A tryptophan on a strand of the target, an SCP2 domain-containing protein from Paracoccaceae, marks a site that also takes in helices rich in methionine and arginine. The binder is a 114-residue nanobody.

Target sequence: MQVDATKDFKRSREKVLAKFRSPERIEEVLRRMSIEATRIAEPPQPAWDCAIHWRDAPRNFRAVMTETVPHETIVLNITSDLATIVITCEFYDLPDDGCQVNATADITAKSMMMTMALQSMRLVKGKASDRLKRMITLIGQP

Starting nanobody: DVQLQESGGGLVQAGGSLRLSCAASGSILDFAIMGWWRQAPGKEREFVARIGFFGGTDLADSVKGRFTISIDSAENTLALQMNRLKPEDTAVYYCFAKSLGSYWGQGTQVTVSS

Folding the sequences together gives this model.
């Protein structure tokens, strides 16, 4: 399952990247969006142990952030026993010293049971896309 | 501090429809779970419907096929569409939101007459 979001900023690509590289900003935004996060590794490859409430139960996962293409691409690898989520953020220059962030989240189930659960969530792409856009907006803003 | 305000309740004939809305003071996109619970007189509060972290929906068996839960991100509201209402659906309906903490609305009365 794939979810996409795009956000245009009236700030330079370097200023937006600086926010995405900040573990403190990432943690602030995760907490705001109801994701518990404990940092377990420092830059250049920060990582967190995280928890969410999903389907009436807490679910734990690990996130690792890597700048896979310097100044252009940041990837967040999210792993749990149920699924893998890879969020790829691409940073593009816009006119008037702006920046566009394209975020793509690829969700891969680790079991047939989880595959069926993902298919049963018909509205997932709509809310999930809106949440992804909210997340990149909150990270990249001043 | 999150405030939730329900609207859309009222009196309706059996077989009719109502649409409940819940407005939130903060962004509804920040909550892990949003949903509806109800409480009939003399009974415990019971689950009706919820939208989870990724937007998947769960409904109580008693309302499946009749009720639909949705989020309007542009209006920042949660909705419950209630069709083919029965007298046993009579209750106070509460909006619920969960982030790291839990929040409840004040409730809106739904009364279904036969």
């Amino acid at each position: 399952m794939q979810v996409d979001a795009t956000k245009d900023f009236k700030r330079s690509r370097e200023k937006v990247l600086a926010k995405f590289r900040s573990p403190e900003r990432i943690e602030e935004v995760l907490r705001r969006m109801s994701i518990e996060a404990t940092r377990i590794a420092e830059p250049p490859q920060p990582a967190w142990d995280c928890a969410i409430h999903w389907r009436d139960a807490p679910r734990n996962f690990r996130a690792v952030m890597t700048e896979t293409v310097p100044h252009e691409t940041i990837v967040l690898n999210i792993t749990s026993d149920l699924a893998t989520i890879v969020i790829t953020c691409e940073f593009y220059d816009l006119p008037d010293d702006g920046c566009q962030v394209n975020a793509t989240a690829d969700i891969t189930a680790k079991s047939m049971m989880m595959t069926m659960a993902l298919q049963s969530m018909r509205l997932v792409k709509g809310k999930a896309s809106d949440r992804l856009k909210r997340m990149i907006t909150l990270i990249g803003q001043p | 501090d999150v405030q939730l305000q329900e609207s859309g309740g009222g009196l309706v004939q059996a077989g009719g429809s109502l649409r409940l809305s819940c407005a939130a003071s903060g962004s509804i996109l920040d909550f892990a779970i949003m949903g509806w619970w109800r409480q009939a007189p003399g009974k415990e509060r019971e689950f009706v419907a919820r939208i989870g972290f990724f937007g998947g929906t769960d409904l109580a068996d008693s309302v499946k096929g009749r009720f639909t839960i949705s989020i309007d991100s542009a209006e920042n509201t949660l909705a419950l569409q209630m069709n083919r209402l029965k007298p046993e659906d009579t209750a106070v309906y509460y909006c619920f939101a969960k982030s790291l903490g839990s929040y409840w609305g004040q409730g809106t009365q739904v009364t279904v007459s036969s």

All structures and binding outcomes here are computed predictions, not measurements. Numbering is sequential along each chain rather than by an antibody scheme. Each step alters the parent, meaning the best design so far.

## Step 1

What is the expected effect of A32P, F54S and K98N? Binding is likely much impaired, and the parent stays. Binder Phe54 in CDR2 rests against target Ile52 and Trp54, and Lys98 in CDR3 against target His53, while Ala32 in CDR1 makes little contact. Shorter side chains may forfeit that packing, but the variant cannot be placed reliably.

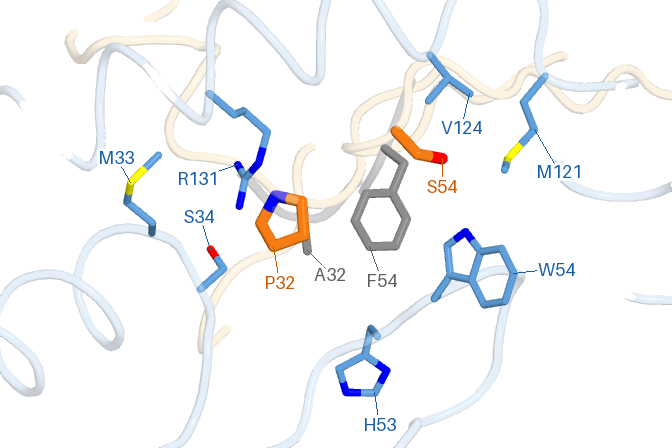
F54S and A32P on the parent's pose, old side chains gray and new orange, with target residues including His53 and Trp54 blue. In every panel, a dashed line is a polar contact in that particular model; only those that persist from model to model count as bonds in the text.

## Step 2

Is binding diminished by G52L, G56E and S99G? No, it is predicted to be enhanced, and this variant becomes the parent. In CDR2, Leu52 keeps glycine's backbone hydrogen bond to target Lys127 and adds packing against target Arg55. Where Gly56 only grazes the surface, Glu56 hydrogen-bonds to target Trp54 and lies against it and Ser120.

Binder position 99 stays peripheral, so filling space beside CDR2 is the likelier cause. Elsewhere, binder Phe54 gains target Met114 and Ser27 gains target Arg134, while Leu100 loosens from target Glu36.

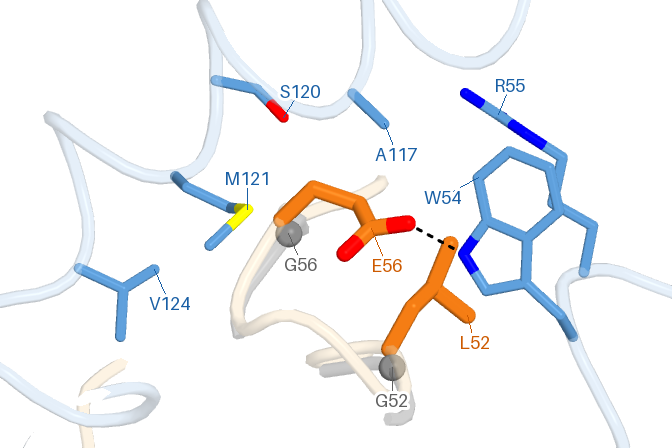
G56E and G52L with target Trp54, Arg55 and Ser120.

## Step 3

Is binding worse or better with E56D and G99S? Better, by prediction, and both are carried forward. Binder Asp56 retains the contacts with target Trp54, packs against target Ala117 instead of Ser120, and gains a salt bridge to target Arg55. The shorter acid seems to position its charge better. Binder Phe53 also reaches Trp54, while the restored Ser99 only brushes target Ser34.

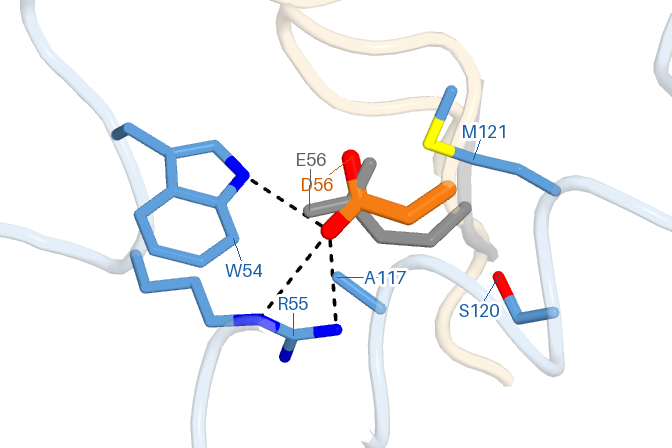
E56D with target Trp54, Arg55 and Ala117.

## Step 4

Would a variant with D30S, R50F and L52V bind better or worse? Far worse, as modelled, so the parent stands. Binder Asp30 pairs with target Arg134, binder Arg50 pairs with target Asp56, and binder Leu52 leans on target Arg55. No dependable pose emerges, plausibly because two salt bridges go at once.

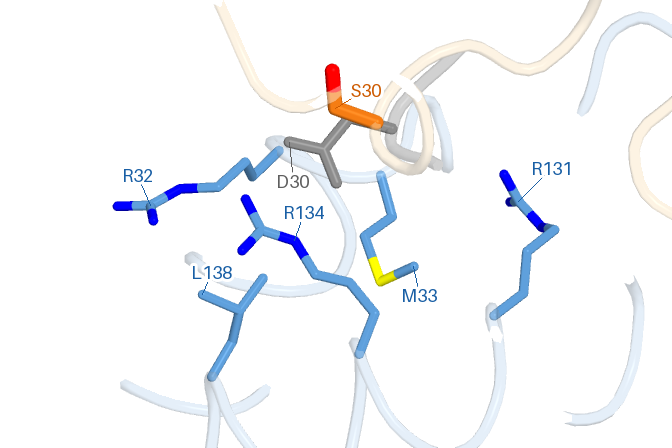
D30S on the parent's pose, with target Arg32 and Arg134.

## Step 5

How would affinity compare with R50S and G55D? It is computed to be much lower, with no credible pose, and neither is kept. Serine removes binder Arg50's repulsion with target Arg55, but also its bridge to target Asp56. Replacing binder Gly55 may additionally strain the loop or put charge beside the target's nonpolar Met121 and Val124.

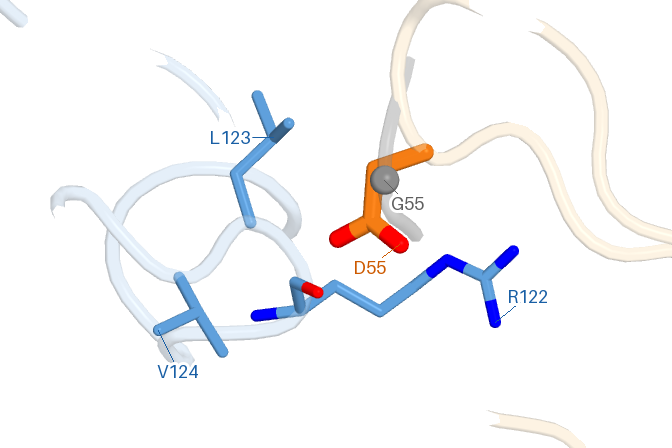
G55D with target Arg122, Leu123 and Val124.

## Step 6

What outcome is expected from D56E, K98Q and L100V? Binding is likely severely impaired, the pose is uncertain, and the parent remains. Binder Asp56 bridges to target Arg55, yet step 2 accommodates glutamate here. That casts suspicion on CDR3, perhaps more on Lys98, which lies against target His53, than on the loosely engaged Leu100.

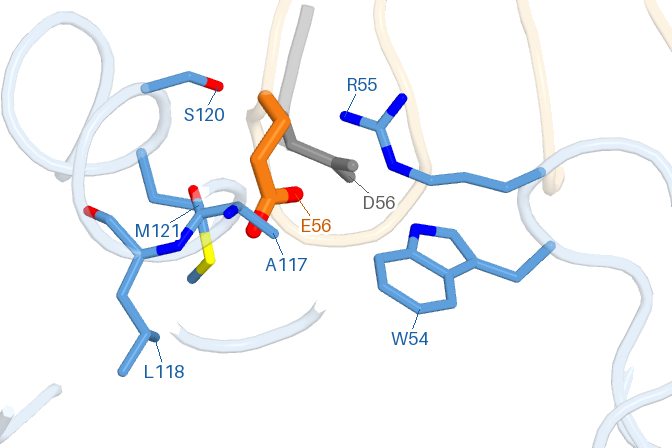
D56E on the parent's pose, with target Trp54 and Arg55.

## Step 7

Do F31Y and F54V diminish binding? Yes, predicted binding falls sharply, and both are dropped. Binder Phe54 sits among target Ile52, Trp54, Met114 and Met121, a patch valine is probably too small to span. Binder Phe31 bonds to target Arg131 through a backbone contact, and without a trustworthy pose tyrosine's role is unclear.

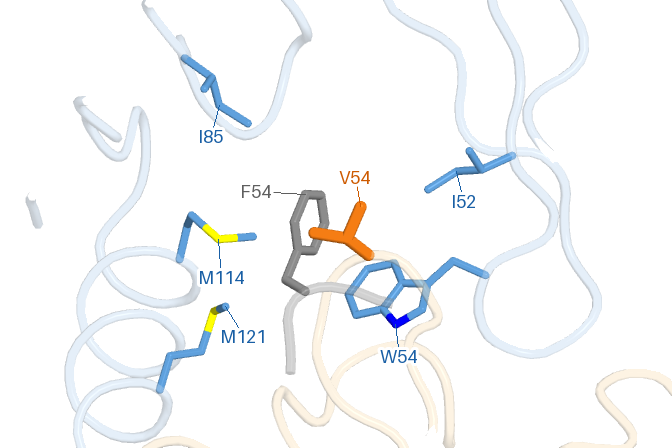
F54V with target Ile52, Trp54, Met114 and Met121.

## Step 8

Is binding worse or better with L29Y, F53M and F54Y? Much worse in the prediction, which settles on no pose, so the parent holds. Binder Leu29 lies along target Asp130, Arg131 and Arg134, and binder Phe53 against target Ile35, Ile52 and Trp54. With neighbouring Phe54 also altered, three packing side chains change shape, and blame cannot be apportioned.

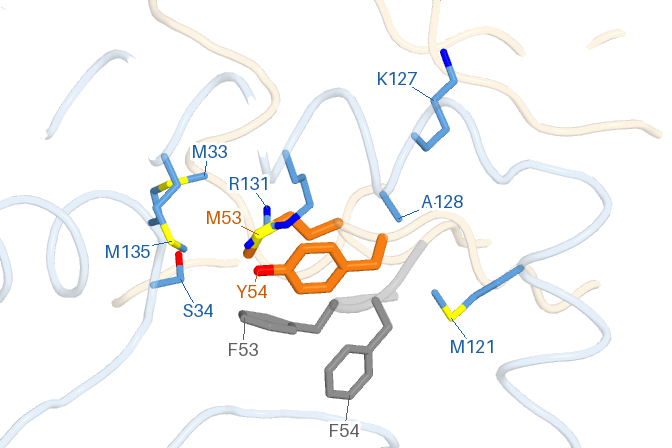
F53M and F54Y on the parent's pose, with target Met33, Met121 and Arg131.

## Step 9

Would F54Y with D58E bind better or worse than the parent? Far worse, as computed, with no reliable placement, and the pair is discarded. Tyrosine brings a hydroxyl to binder Phe54's nonpolar patch, while glutamate lengthens binder Asp58, which pairs with target Arg55. Either modest change could spoil a close fit.

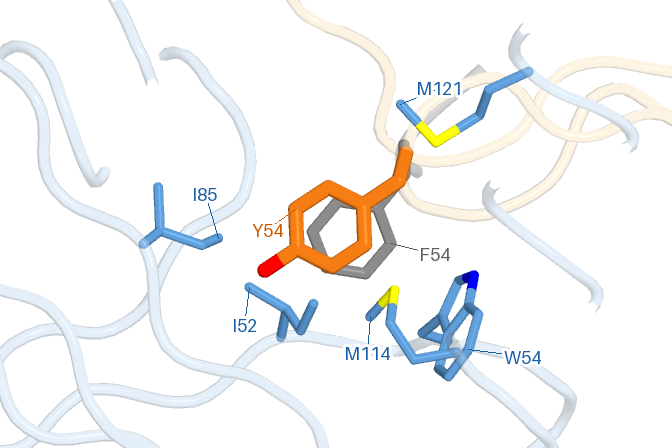
F54Y on the parent's pose, with target Ile52, Trp54 and Met114.

## Step 10

How would affinity compare after L52N, D56E and G101S? Predicted affinity is much lower, leaving the parent in place. The pose shifts: binder residues 52 and 56 both leave target Arg55 and lie against Trp54, with Glu56 pairing with target Arg59 instead. Binder position 101 makes no lasting contact either way.

New packing forms on target Met33 and Trp54, but apparently cannot offset the backbone hydrogen bonds that binder Leu29 and Asp30 lose to target Arg131 and Ser34.

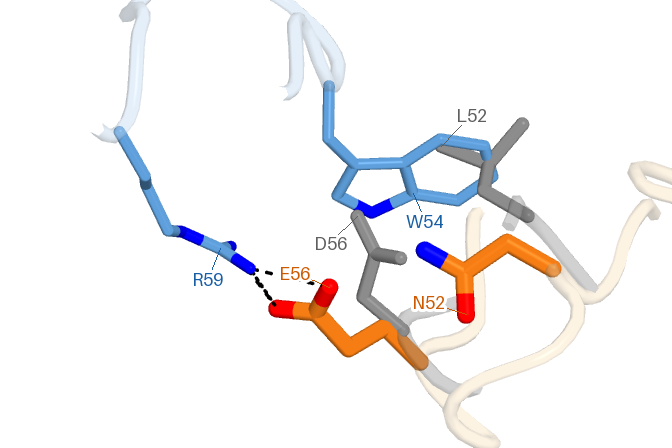
D56E and L52N with target Trp54 and Arg59, the parent laid onto the new pose.

## Step 11

What should be expected of L29K, D30R and F54E? Binding is likely greatly impaired, with no clear pose, and none is retained. Binder Leu29 and Asp30 both contact target arginines, which would tend to repel lysine and arginine. Glutamate, meanwhile, is a poor match for the hydrophobic surroundings of binder Phe54.

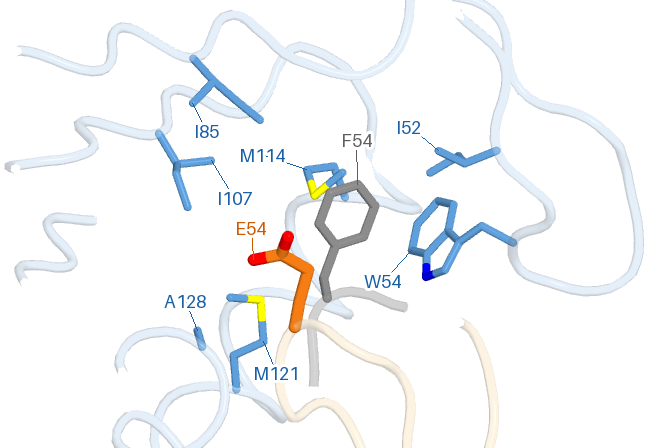
F54E on the parent's pose, with target Ile52, Trp54 and Met121.

## Step 12

Is binding diminished with D30W and F53D? Yes, heavily in the model, so the parent continues. Tryptophan cannot reproduce binder Asp30's salt bridge to target Arg134, and aspartate offers charge where binder Phe53 meets target Ile35, Ile52 and Trp54. Either could explain why the complex is unresolved.

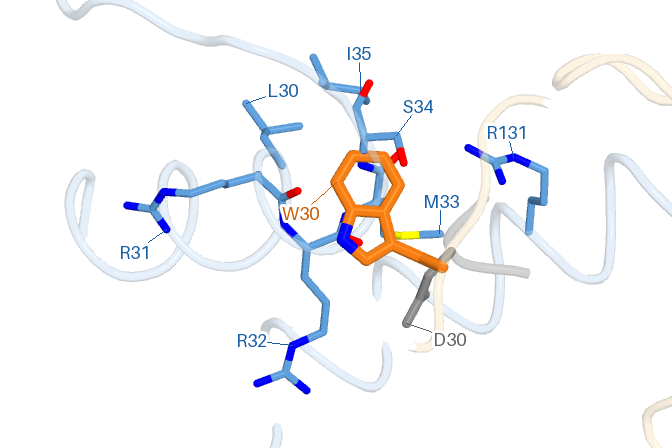
D30W on the parent's pose, with target Arg32, Ser34 and Arg131.

## Step 13

Is binding worse or better with S27R, L29P and G99S? Far worse by prediction, without a convincing pose, and all are set aside. Proline may distort binder Leu29's packing and backbone bond at target Arg131, while arginine replaces a serine that skims the positive target Arg134. Binder Gly99, accommodated in step 2, is less suspect.

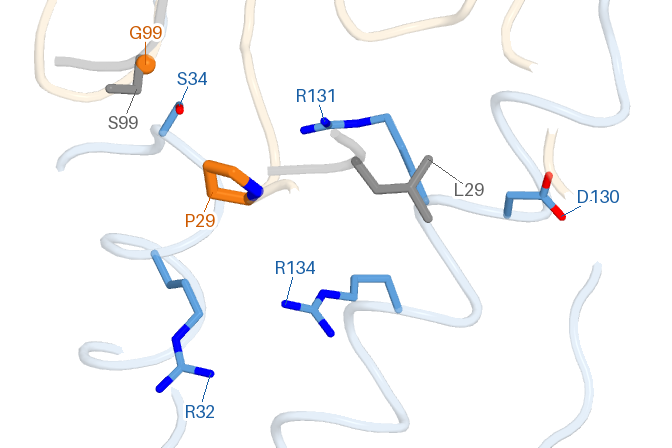
L29P and S99G on the parent's pose, with target Ser34, Arg131 and Arg134.

## Step 14

Would S27T with A32L bind better or worse? Modelled binding drops steeply, and the parent is kept. Binder Ser27 only grazes target Arg134, as binder Ala32 does target Ser34 and His53. Leucine might crowd the loop, but no firm pose results and these contacts do not explain the loss.

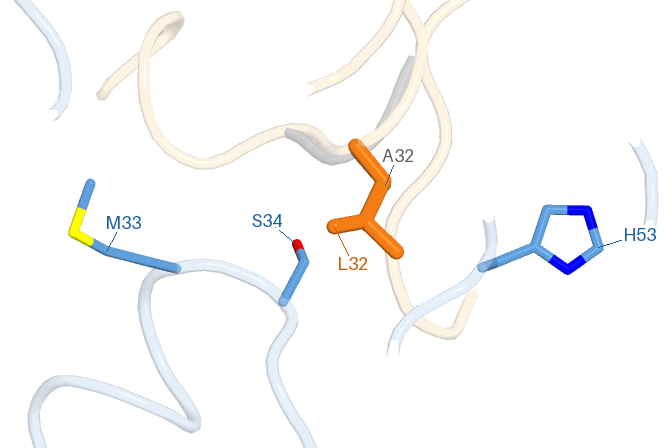
A32L on the parent's pose, with target Met33, Ser34 and His53.

## Step 15

How would affinity compare with A32Q, F54W and D58W? It is expected to be much lower, with doubtful placement, so none carries forward. The binder gives up Asp58's bridge to target Arg55, and added bulk may not fit at lightly contacting Ala32 or closely packed Phe54.

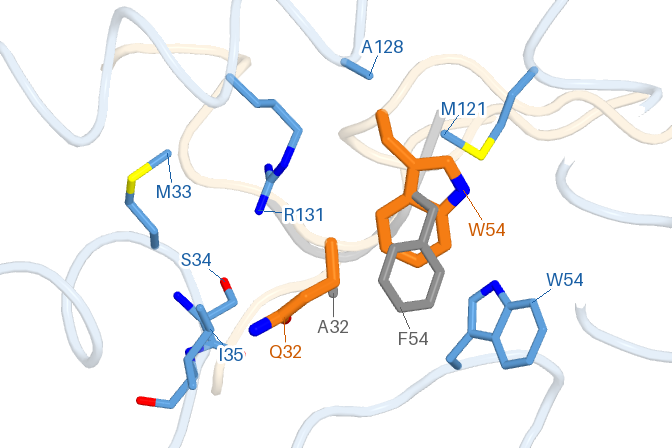
F54W and A32Q on the parent's pose, with target Ser34, Trp54 and Met121.

## Step 16

What is the expected result of D30K and L52I? Binding is likely far weaker, no pose is secure, and the parent stays. Lysine reverses the charge that binder Asp30 presents to target Arg134. That seems the harsher substitution, although isoleucine's branching could disturb binder Leu52's fit against target Arg55.

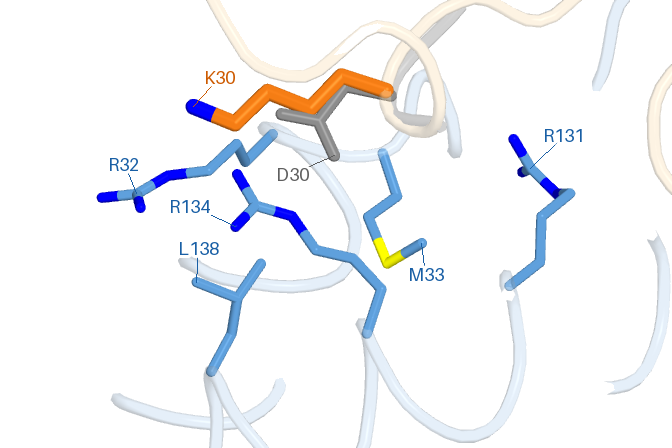
D30K on the parent's pose, with target Arg32, Arg131 and Arg134.

## Step 17

Do L29I and T57S diminish binding? Yes, the predicted loss is large, and neither is adopted. Binder Leu29 fits against target Asp130, Arg131 and Arg134, and binder Thr57 has a backbone hydrogen bond with target Ser120. Both substitutions alter branching, so shape may matter, but there is no reliable pose to confirm it.

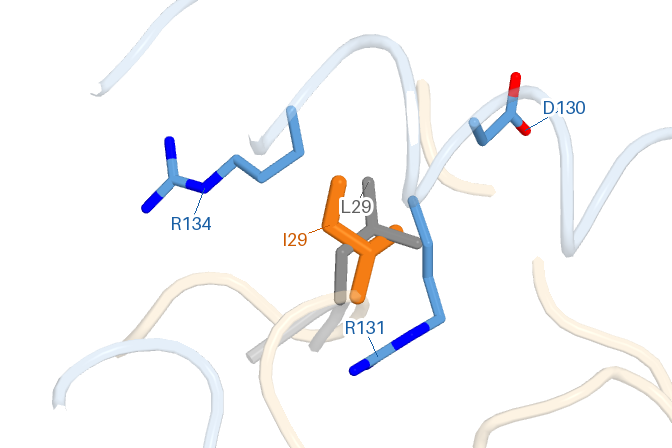
L29I on the parent's pose, with target Asp130, Arg131 and Arg134.

## Step 18

Is binding worse or better with D30V and F54I? Much worse, as computed, with an ill-defined complex, and the parent is unchanged. Valine removes binder Asp30's pairing with target Arg134. Isoleucine stays hydrophobic but may not cover target Trp54 and the nearby methionines as a flat ring does.

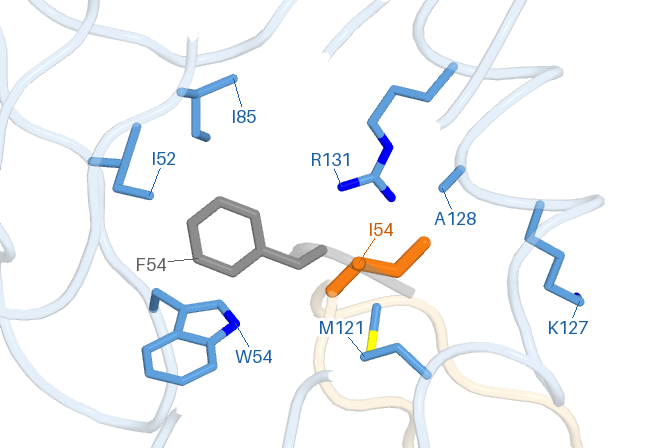
F54I with target Ile52, Trp54 and Met121.

## What the target wants

The best design comes from step 3 and differs from the start by G52L and G56D. Its predicted binding is far better than the start's, with moderate confidence in the interface.

Final nanobody: DVQLQESGGGLVQAGGSLRLSCAASGSILDFAIMGWWRQAPGKEREFVARILFFGDTDLADSVKGRFTISIDSAENTLALQMNRLKPEDTAVYYCFAKSLGSYWGQGTQVTVSS

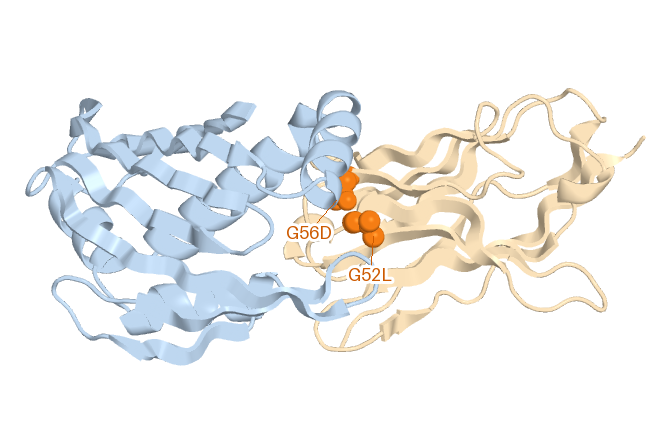
The final complex, target pale blue and binder pale orange, with side chains that differ from the start as orange spheres.

The predictions favor a CDR2 that surrounds target Trp54 and Arg55: phenylalanines at binder positions 53 and 54 for the hydrophobic patch, leucine at 52 for packing, and short acids at 56 and 58 for salt bridges. They also favor keeping binder Arg50 opposite target Asp56, Leu29 and Asp30 against the target's helical arginines, and Lys98 on target His53. Framework Ile71 and Ser73 contact target Lys127 and Asp130 but are never varied.

The predictions disfavor positive charge in CDR1, charged or resized replacements for the two CDR2 phenylalanines, and lost salt bridges. Since every step combines substitutions, each preference at a single position remains an inference.